# Mutating a minibinder against a bacterial MaoC-like protein

The target is a bacterial MaoC-like domain-containing protein, and the sequence used may be just one domain of it.

Target sequence: MRSPYFDDLKVGDIFKTPGVTITDEAIIDFSLKYDPQYFHMDREAAQKSIFGGLVASGFQILALGFRLTFDSGLLVNNLGGNAADEVRWVKTVKAMETISVVAEVVELKPLASKPDRGMVKFKYTIVNQAGEPVTTYILTQFFKRRVETAA

The site includes the target's N-terminal residues M1 to S3, a strand from G12 to K16, the loop that follows it, and a helix and loop spanning R67 to V76. The binder is an 80-residue miniprotein that meets this surface with an N-terminal strand, two helices and adjoining loops.

Starting binder sequence: RVIQFGPDSMRDAVENQARESAESDNPNAVAIFRRNMQRILDMLRTSPDTPLTPEEIEELAAFVREQLARVIRERAARAQ

The predicted pose of the binder on its target:
């Protein structure tokens, strides 16, 4: 399937991406830069945390989810977004787990004042190798419409 | 309906990133494009549930090489 424009989308459409496996090295590298909490950086100390071991930052999981949707071609005609809503980190992610993204179209709104684009709300569910949700969120994004041939 | 992304949407993603890299003012644009394409190919080759066959992955890799050549050529034309 080709990358969608706004006009190609219907409420209830579900898009699935390939997965990526998360390594210890990737977890520590992200955390050194962006989330230096001890249970994201120190394997020994993390065993005494409420997580019982080293876990990926929730922000890393969001960033990887975005990269997976971008690399899959879902966002080729995306012009940008202005909201992230209802972010929930529902399950931890450890090294050697694989995550992928399920994106559902939950709202479509043509923009009368901006006929070159439409508003799309996607509900994103990041799932692990067992198909279990680990993170959910809703993005409001604006997609190009196809070139107007009738005008 | 449920849509699994495959070769067509991934080619669209590659072409879009190539166009952006060709137009970029960043002096590292070629290196960035090359690294990003390698990450995509590595993801497909190592993902347990990759949606492309090995043949489709190699066809995408060939398309990546074509787009890299385009980026280099178009940037050279801009520099005169």
């Amino acid at each position: 399937m080709r990358s969608p424009y706004f006009d190609d989308l219907k409420v209830g459409d579900i898009f699935k991406t390939p997965g990526v496996t998360i390594t210890d090295e990737a977890i520590i590298d992200f955390s050194l830069k962006y989330d230096p909490q001890y249970f994201h950086m120190d394997r020994e100390a993390a065993q005494k945390s409420i997580f019982g071991g080293l876990v990926a930052s929730g922000f890393q999981i969001l960033a990887l989810g975005f990269r997976l949707t971008f690399d899959s071609g879902l966002l080729v005609n995306n012009l940008g977004g202005n909201a992230a809503d209802e972010v929930r980190w529902v399950k931890t992610v450890k090294a050697m787990e694989t995550i992928s993204v399920v994106a559902e179209v939950v709202e479509l709104k043509p923009l009368a004042s901006k006929p070159d684009r439409g508003m799309v709300k996607f509900k994103y569910t990041i799932v692990n190798q067992a198909g279990e949700p680990v993170t959910t969120y809703i993005l409001t994004q604006f997609f190009k419409r196809r070139v107007e041939t009738a005008a | 309906r449920v849509i699994q992304f495959g070769p067509d949407s991934m080619r669209d993603a590659v072409e879009n990133q190539a166009r952006e890299s060709a137009e970029s003012d960043n002096p590292n644009a070629v290196a960035i494009f090359r690294r990003n394409m390698q990450r995509i190919l590595d993801m497909l080759r190592t993902s347990p549930d990759t949606p492309l066959t090995p043949e489709e992955i190699e066809e995408l890799a060939a398309f990546v090489r074509e787009q890299l050549a385009r980026v280099i050529r178009e940037r050279a034309a801009r520099a005169q």

All structures and binding outcomes here are predicted by computation, and none is measured. Each step mutates the incumbent, meaning the best design so far.

## Step 1: D to V at position 12

What happens when D12, in the binder's first helix, becomes V?

Predicted affinity is much lower, and the mutation is dropped. D12 forms a salt bridge with target R2 and hydrogen bonds with both the backbone and side chain of target S3. Valine's side chain can do neither, which probably explains the loss, although the variant cannot be placed reliably on the target.

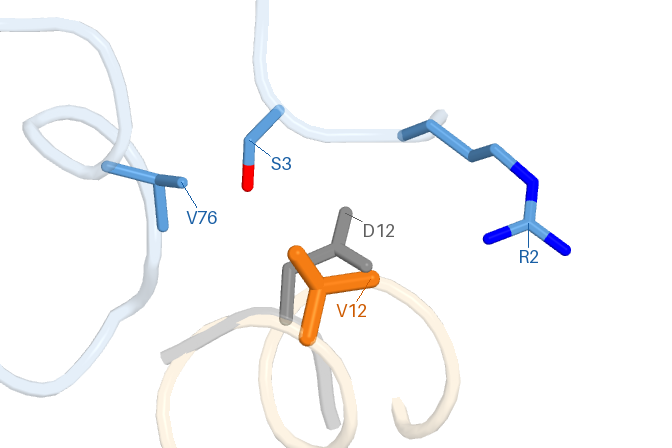
D to V at position 12, with the old side chain in gray, the new one in orange and target R2, S3 and V76 in blue. Each close-up shows one of several predicted models, with close polar atoms joined by dashes; some don't hold up in repeat predictions, and the text doesn't count them.

## Step 2: M to T at position 10

How does the design fare with T replacing M10 in the same helix?

It is a far poorer predicted binder, so methionine stays. M10 rests against target P18 and S72, whereas the variant has no dependable bound model. Threonine may be too short and polar to fill that space, and its branching also suits helices poorly.

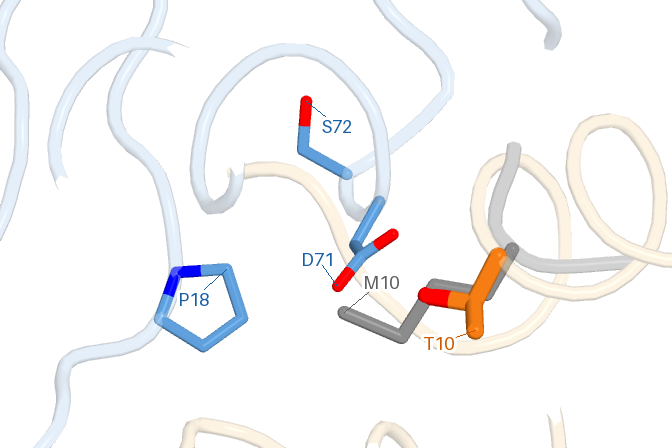
M to T at position 10, beside target P18, D71 and S72.

## Step 3: S to T at position 9

Does changing the neighbouring S9 to T make a difference?

Predicted affinity is about the same, and the incumbent stands. Both residues hydrogen bond to the backbone of target S72. Threonine gives up a backbone hydrogen bond with target M1 and touches target R2 instead, while contacts along the binder's strand shift. These changes appear to balance out.

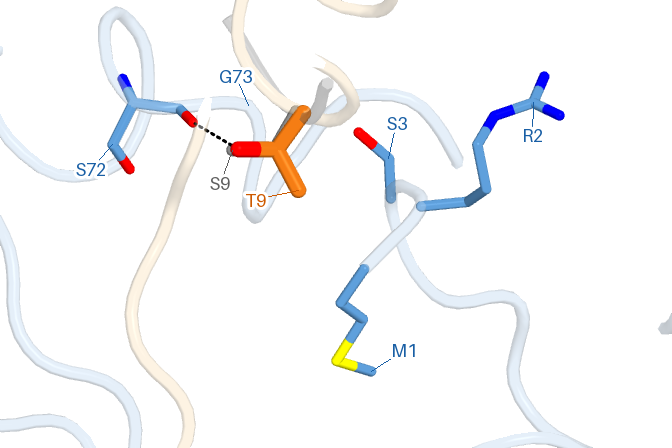
S to T at position 9, among target M1, R2, S3, S72 and G73.

## Step 4: F to R at position 5

What follows from putting R in place of F5, in the loop after the binder's strand?

The result is a much poorer predicted binder, and it is discarded. F5 nestles against target F15, S72 and L74, a largely nonpolar patch. No trustworthy complex emerges with arginine, but the cost of burying a charge there is a plausible cause.

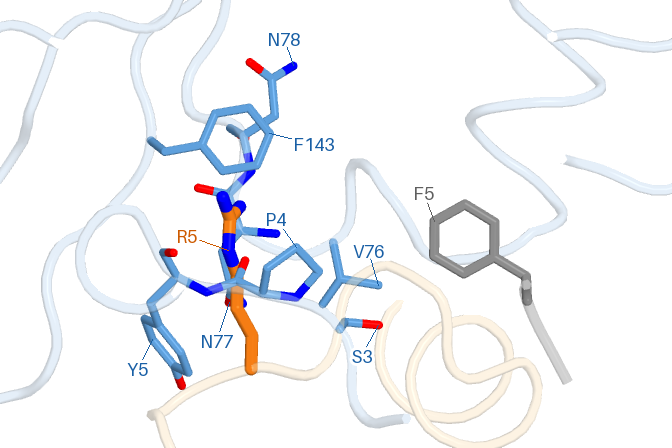
F to R at position 5, with the variant overlaid on the earlier design's pose and target residues including S3, Y5, V76 and F143.

## Step 5: M to F at position 10

How does F compare with M at position 10 of the first helix?

Predicted affinity is higher, and this variant becomes the incumbent. F10 keeps methionine's contacts with target P18 and S72 and also reaches target D71. The rigid ring probably fills the space between the target's loop and helix more fully. Elsewhere, binder D49 gains a hydrogen bond to the backbone of target G19, while binder Q4 lets go of target K16.

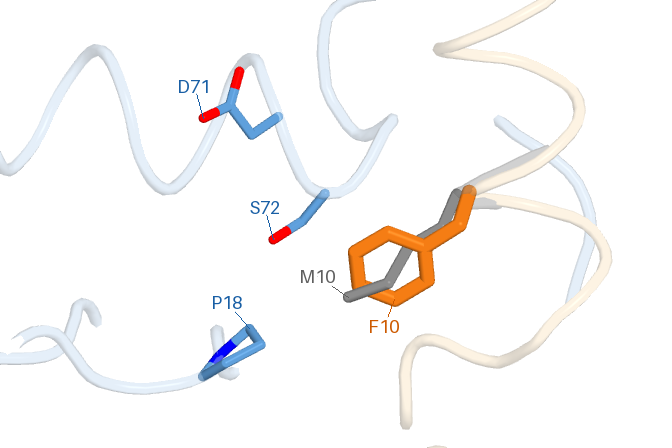
M to F at position 10, with target P18, D71 and S72.

## Step 6: S to T at position 9

With F10 now next door, what does changing binder S9 to T do?

It leaves predicted affinity essentially unchanged, and serine is retained. Threonine again trades the backbone hydrogen bond with target M1 for contact with target R2, and preserves the bond to target S72. Either small hydroxyl side chain seems adequate.

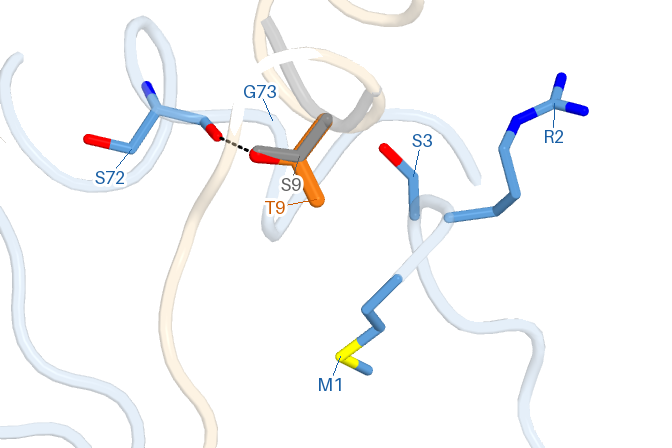
S to T at position 9, shown with target M1, R2, S3, S72 and G73.

## Step 7: T to S at position 50

What is the effect of S in place of T50, in the loop after the binder's second helix?

The variant is about as good a predicted binder as the incumbent and is not adopted. Neither residue makes lasting contact with the target, so the methyl group probably matters little. Binder M43 gains contact with target D71, and binder D49 loses its bond to target G19.

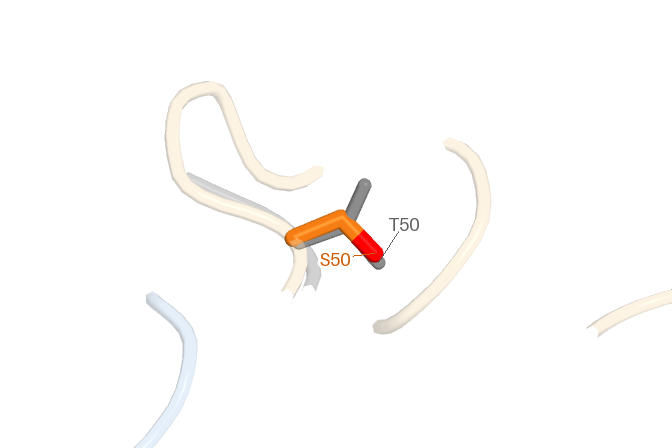
T to S at position 50, with no target residue near enough to draw.

## Step 8: D to T at position 12

Where does changing D12 to T in the first helix leave the design?

Predicted affinity is far lower, so aspartate stays. The salt bridge to target R2 and the hydrogen bonds to target S3 disappear, and T12 merely touches target V76. Binder S9 also loses its backbone bond with target M1. Together with the valine result, this suggests that the site needs the carboxylate and that a hydroxyl is no substitute.

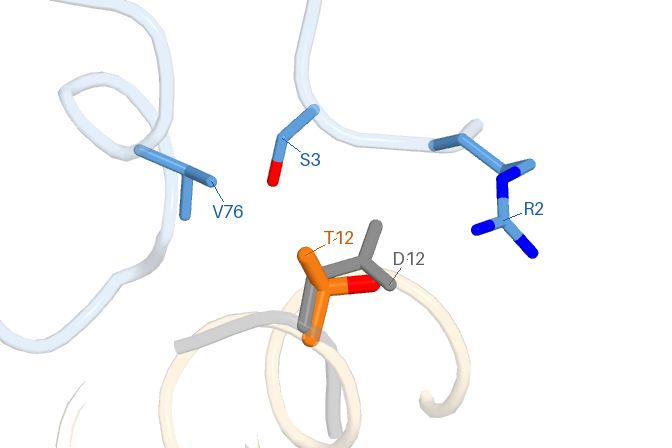
D to T at position 12, near target R2, S3 and V76.

## Step 9: M to R at position 43

What if M43, in the binder's second helix, becomes R?

This makes a poorer predicted binder, and the incumbent is kept. M43 lies against the nonpolar target residues P18 and L68. Arginine leaves them, touches target V20 and forms a salt bridge with target D71, but it also approaches the positive target R67. Repulsion and lost packing likely outweigh the new salt bridge.

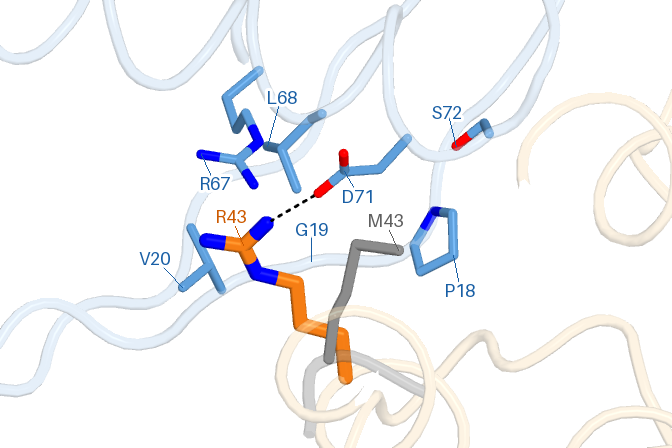
M to R at position 43, with target residues including P18, V20, R67, L68 and D71.

## Step 10: S to D at position 47

How does D perform in place of S47, in the loop beyond the second helix?

Predicted affinity is lower, and the mutation is set aside. Like serine, aspartate hydrogen bonds to the backbone of target G19, and it adds contact with target P18. However, binder D49 loses its own bond to G19. A larger, charged side chain may unsettle this loop.

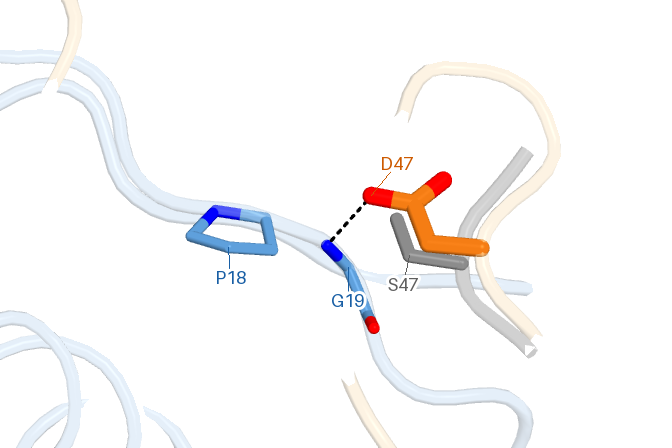
S to D at position 47, beside target P18 and G19.

## Step 11: N to D at position 28

What comes of swapping N28 for D, in the loop between the binder's first two helices?

The variant is a better predicted binder and takes over as the incumbent, carrying F10 and D28. Neither asparagine nor aspartate has a persistent target contact here. Elsewhere, binder S47 settles against target G19 while binder D49 loses its hydrogen bond there. These contacts do not explain the gain.

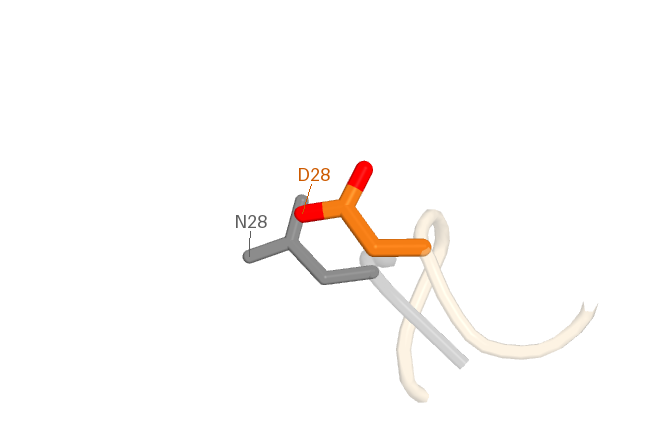
N to D at position 28, with no target residue within drawing range.

## Step 12: F to Y at position 5

How does the design respond when the loop residue F5 becomes Y?

Predicted affinity is much lower, and the incumbent remains. Both rings touch target F15, K16, T17, S72 and L74, and the only loss is the packing of binder S47 against target G19, so the contacts say little about so large a drop. One possibility is that tyrosine's hydroxyl is buried without a partner, which would echo the result with arginine.

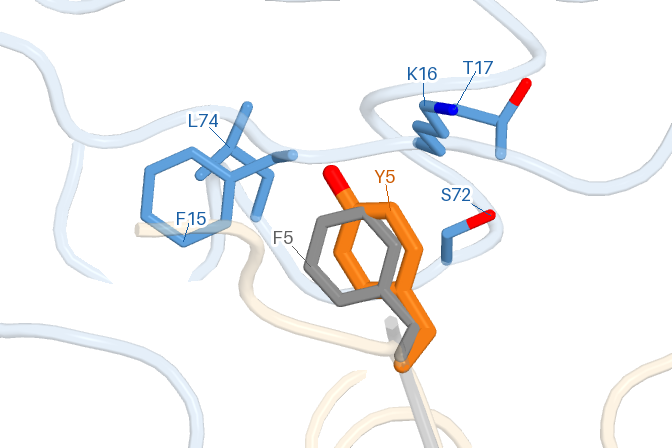
F to Y at position 5, among target F15, K16, T17, S72 and L74.

## Step 13: I to T at position 3

What does replacing I3 with T do in the binder's strand?

It yields a poorer predicted binder, so isoleucine stays. Threonine still touches target M1 and F15, keeps the backbone pairing with target I14 and adds a backbone bond to target K16. Contact with target D13 is lost, however, as is the salt bridge from binder R1 to D13. That loss, or the smaller nonpolar surface offered to M1 and F15, may be responsible.

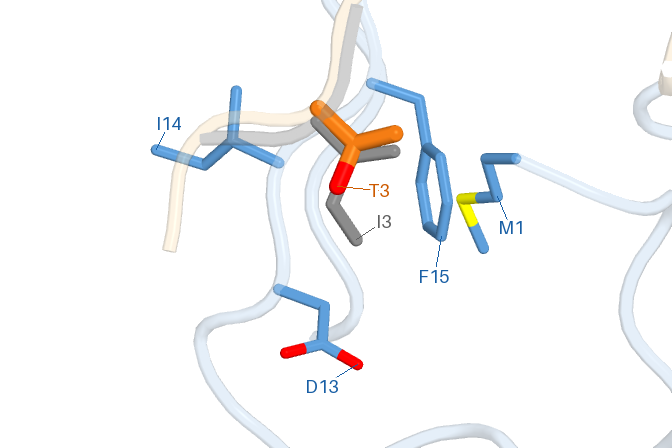
I to T at position 3, alongside target M1, D13, I14 and F15.

## Step 14: F to L at position 5

How does the design respond when the loop residue F5 becomes L?

Predicted affinity is higher, and L5 joins F10 and D28 in the incumbent. Leucine keeps contact with target F15, K16 and S72, gives up target T17 and L74, and gains a backbone hydrogen bond with K16. Binder Q4 also regains its bond to that residue, and binder V2 meets target I14 again. A smaller side chain that is still nonpolar may let the two strands pair more snugly.

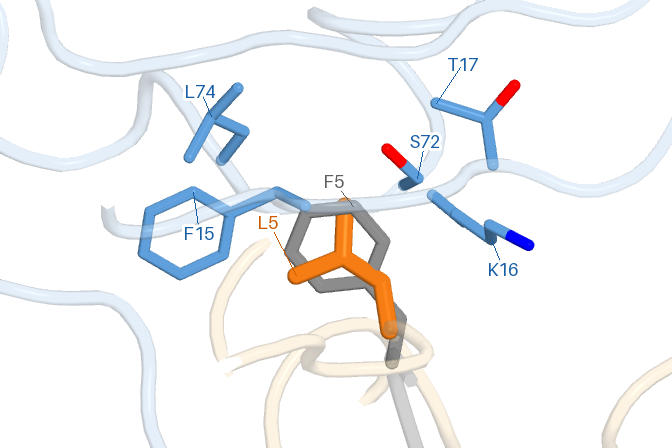
F to L at position 5, among target F15, K16, T17, S72 and L74.

## Step 15: F to W at position 10

What happens when W takes the place of F10 in the first helix?

The design becomes a far poorer predicted binder, and phenylalanine is kept. Tryptophan touches the same target residues, P18, D71 and S72, but the binder's strand rearranges. It loses hydrogen bonds to target D8 and K16 and forms others with target G12 and M1. The bulkier ring may overfill the space and push the strand out of position.

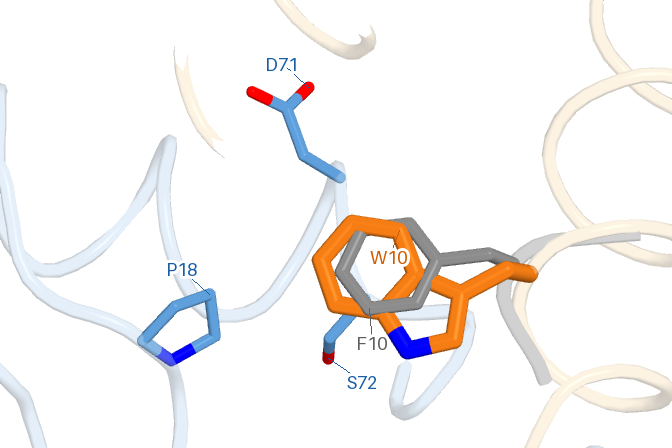
F to W at position 10, with target P18, D71 and S72.

## Step 16: S to H at position 47

How does H compare with S at loop position 47?

Predicted affinity is lower with histidine, so serine remains. H47 keeps the hydrogen bond to the backbone of target G19 and also leans on that residue, but binder P48 loses contact with target T98. As with aspartate, a larger side chain seems to cost a neighbouring loop residue its contact.

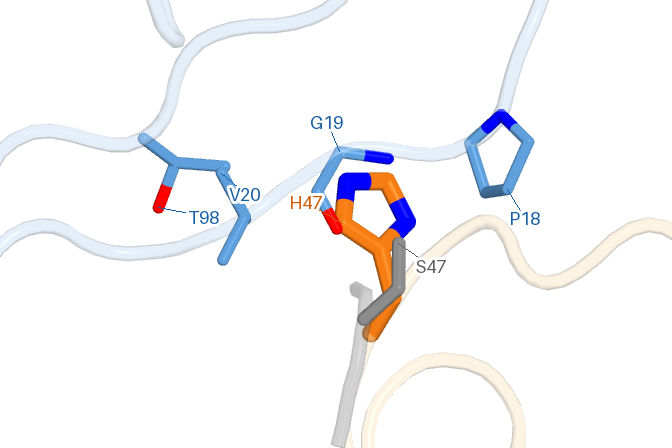
S to H at position 47, near target P18, G19, V20 and T98.

## The resulting design

The best design overall carries M to F at position 10, N to D at position 28 and F to L at position 5. Its predicted affinity is much higher than that of the starting design, and its interface is modelled with confidence.

Final binder sequence: RVIQLGPDSFRDAVENQARESAESDNPDAVAIFRRNMQRILDMLRTSPDTPLTPEEIEELAAFVREQLARVIRERAARAQ

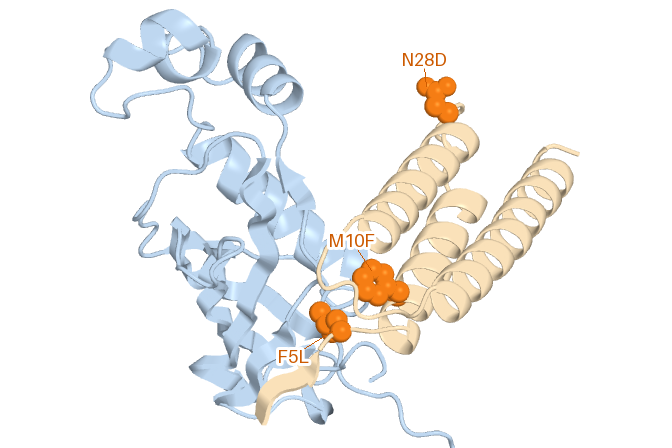
The whole final complex, with the target in pale blue, the binder in pale orange and the side chains that differ from the start as orange spheres.

## What this target wants from a binder

The predictions favor a binder strand that pairs with the backbone of target I14 and K16 and presents nonpolar side chains to target F15. Isoleucine is preferred to threonine at binder position 3. At position 5, leucine does better than phenylalanine, while tyrosine and arginine are heavily penalized.

In the first helix, the models favor aspartate at position 12 to engage target R2 and S3, with valine and threonine far behind. Position 10 calls for a nonpolar side chain of suitable size between target P18 and S72: phenylalanine beats methionine, threonine appears too small and tryptophan too large. Position 9 accepts serine or threonine.

Farther along, the predictions prefer nonpolar methionine at position 43 to a positive charge near target R67, and small serine at position 47 to aspartate or histidine. Away from the interface, position 50 tolerates serine or threonine, and aspartate is favored at position 28 for reasons the contacts do not reveal.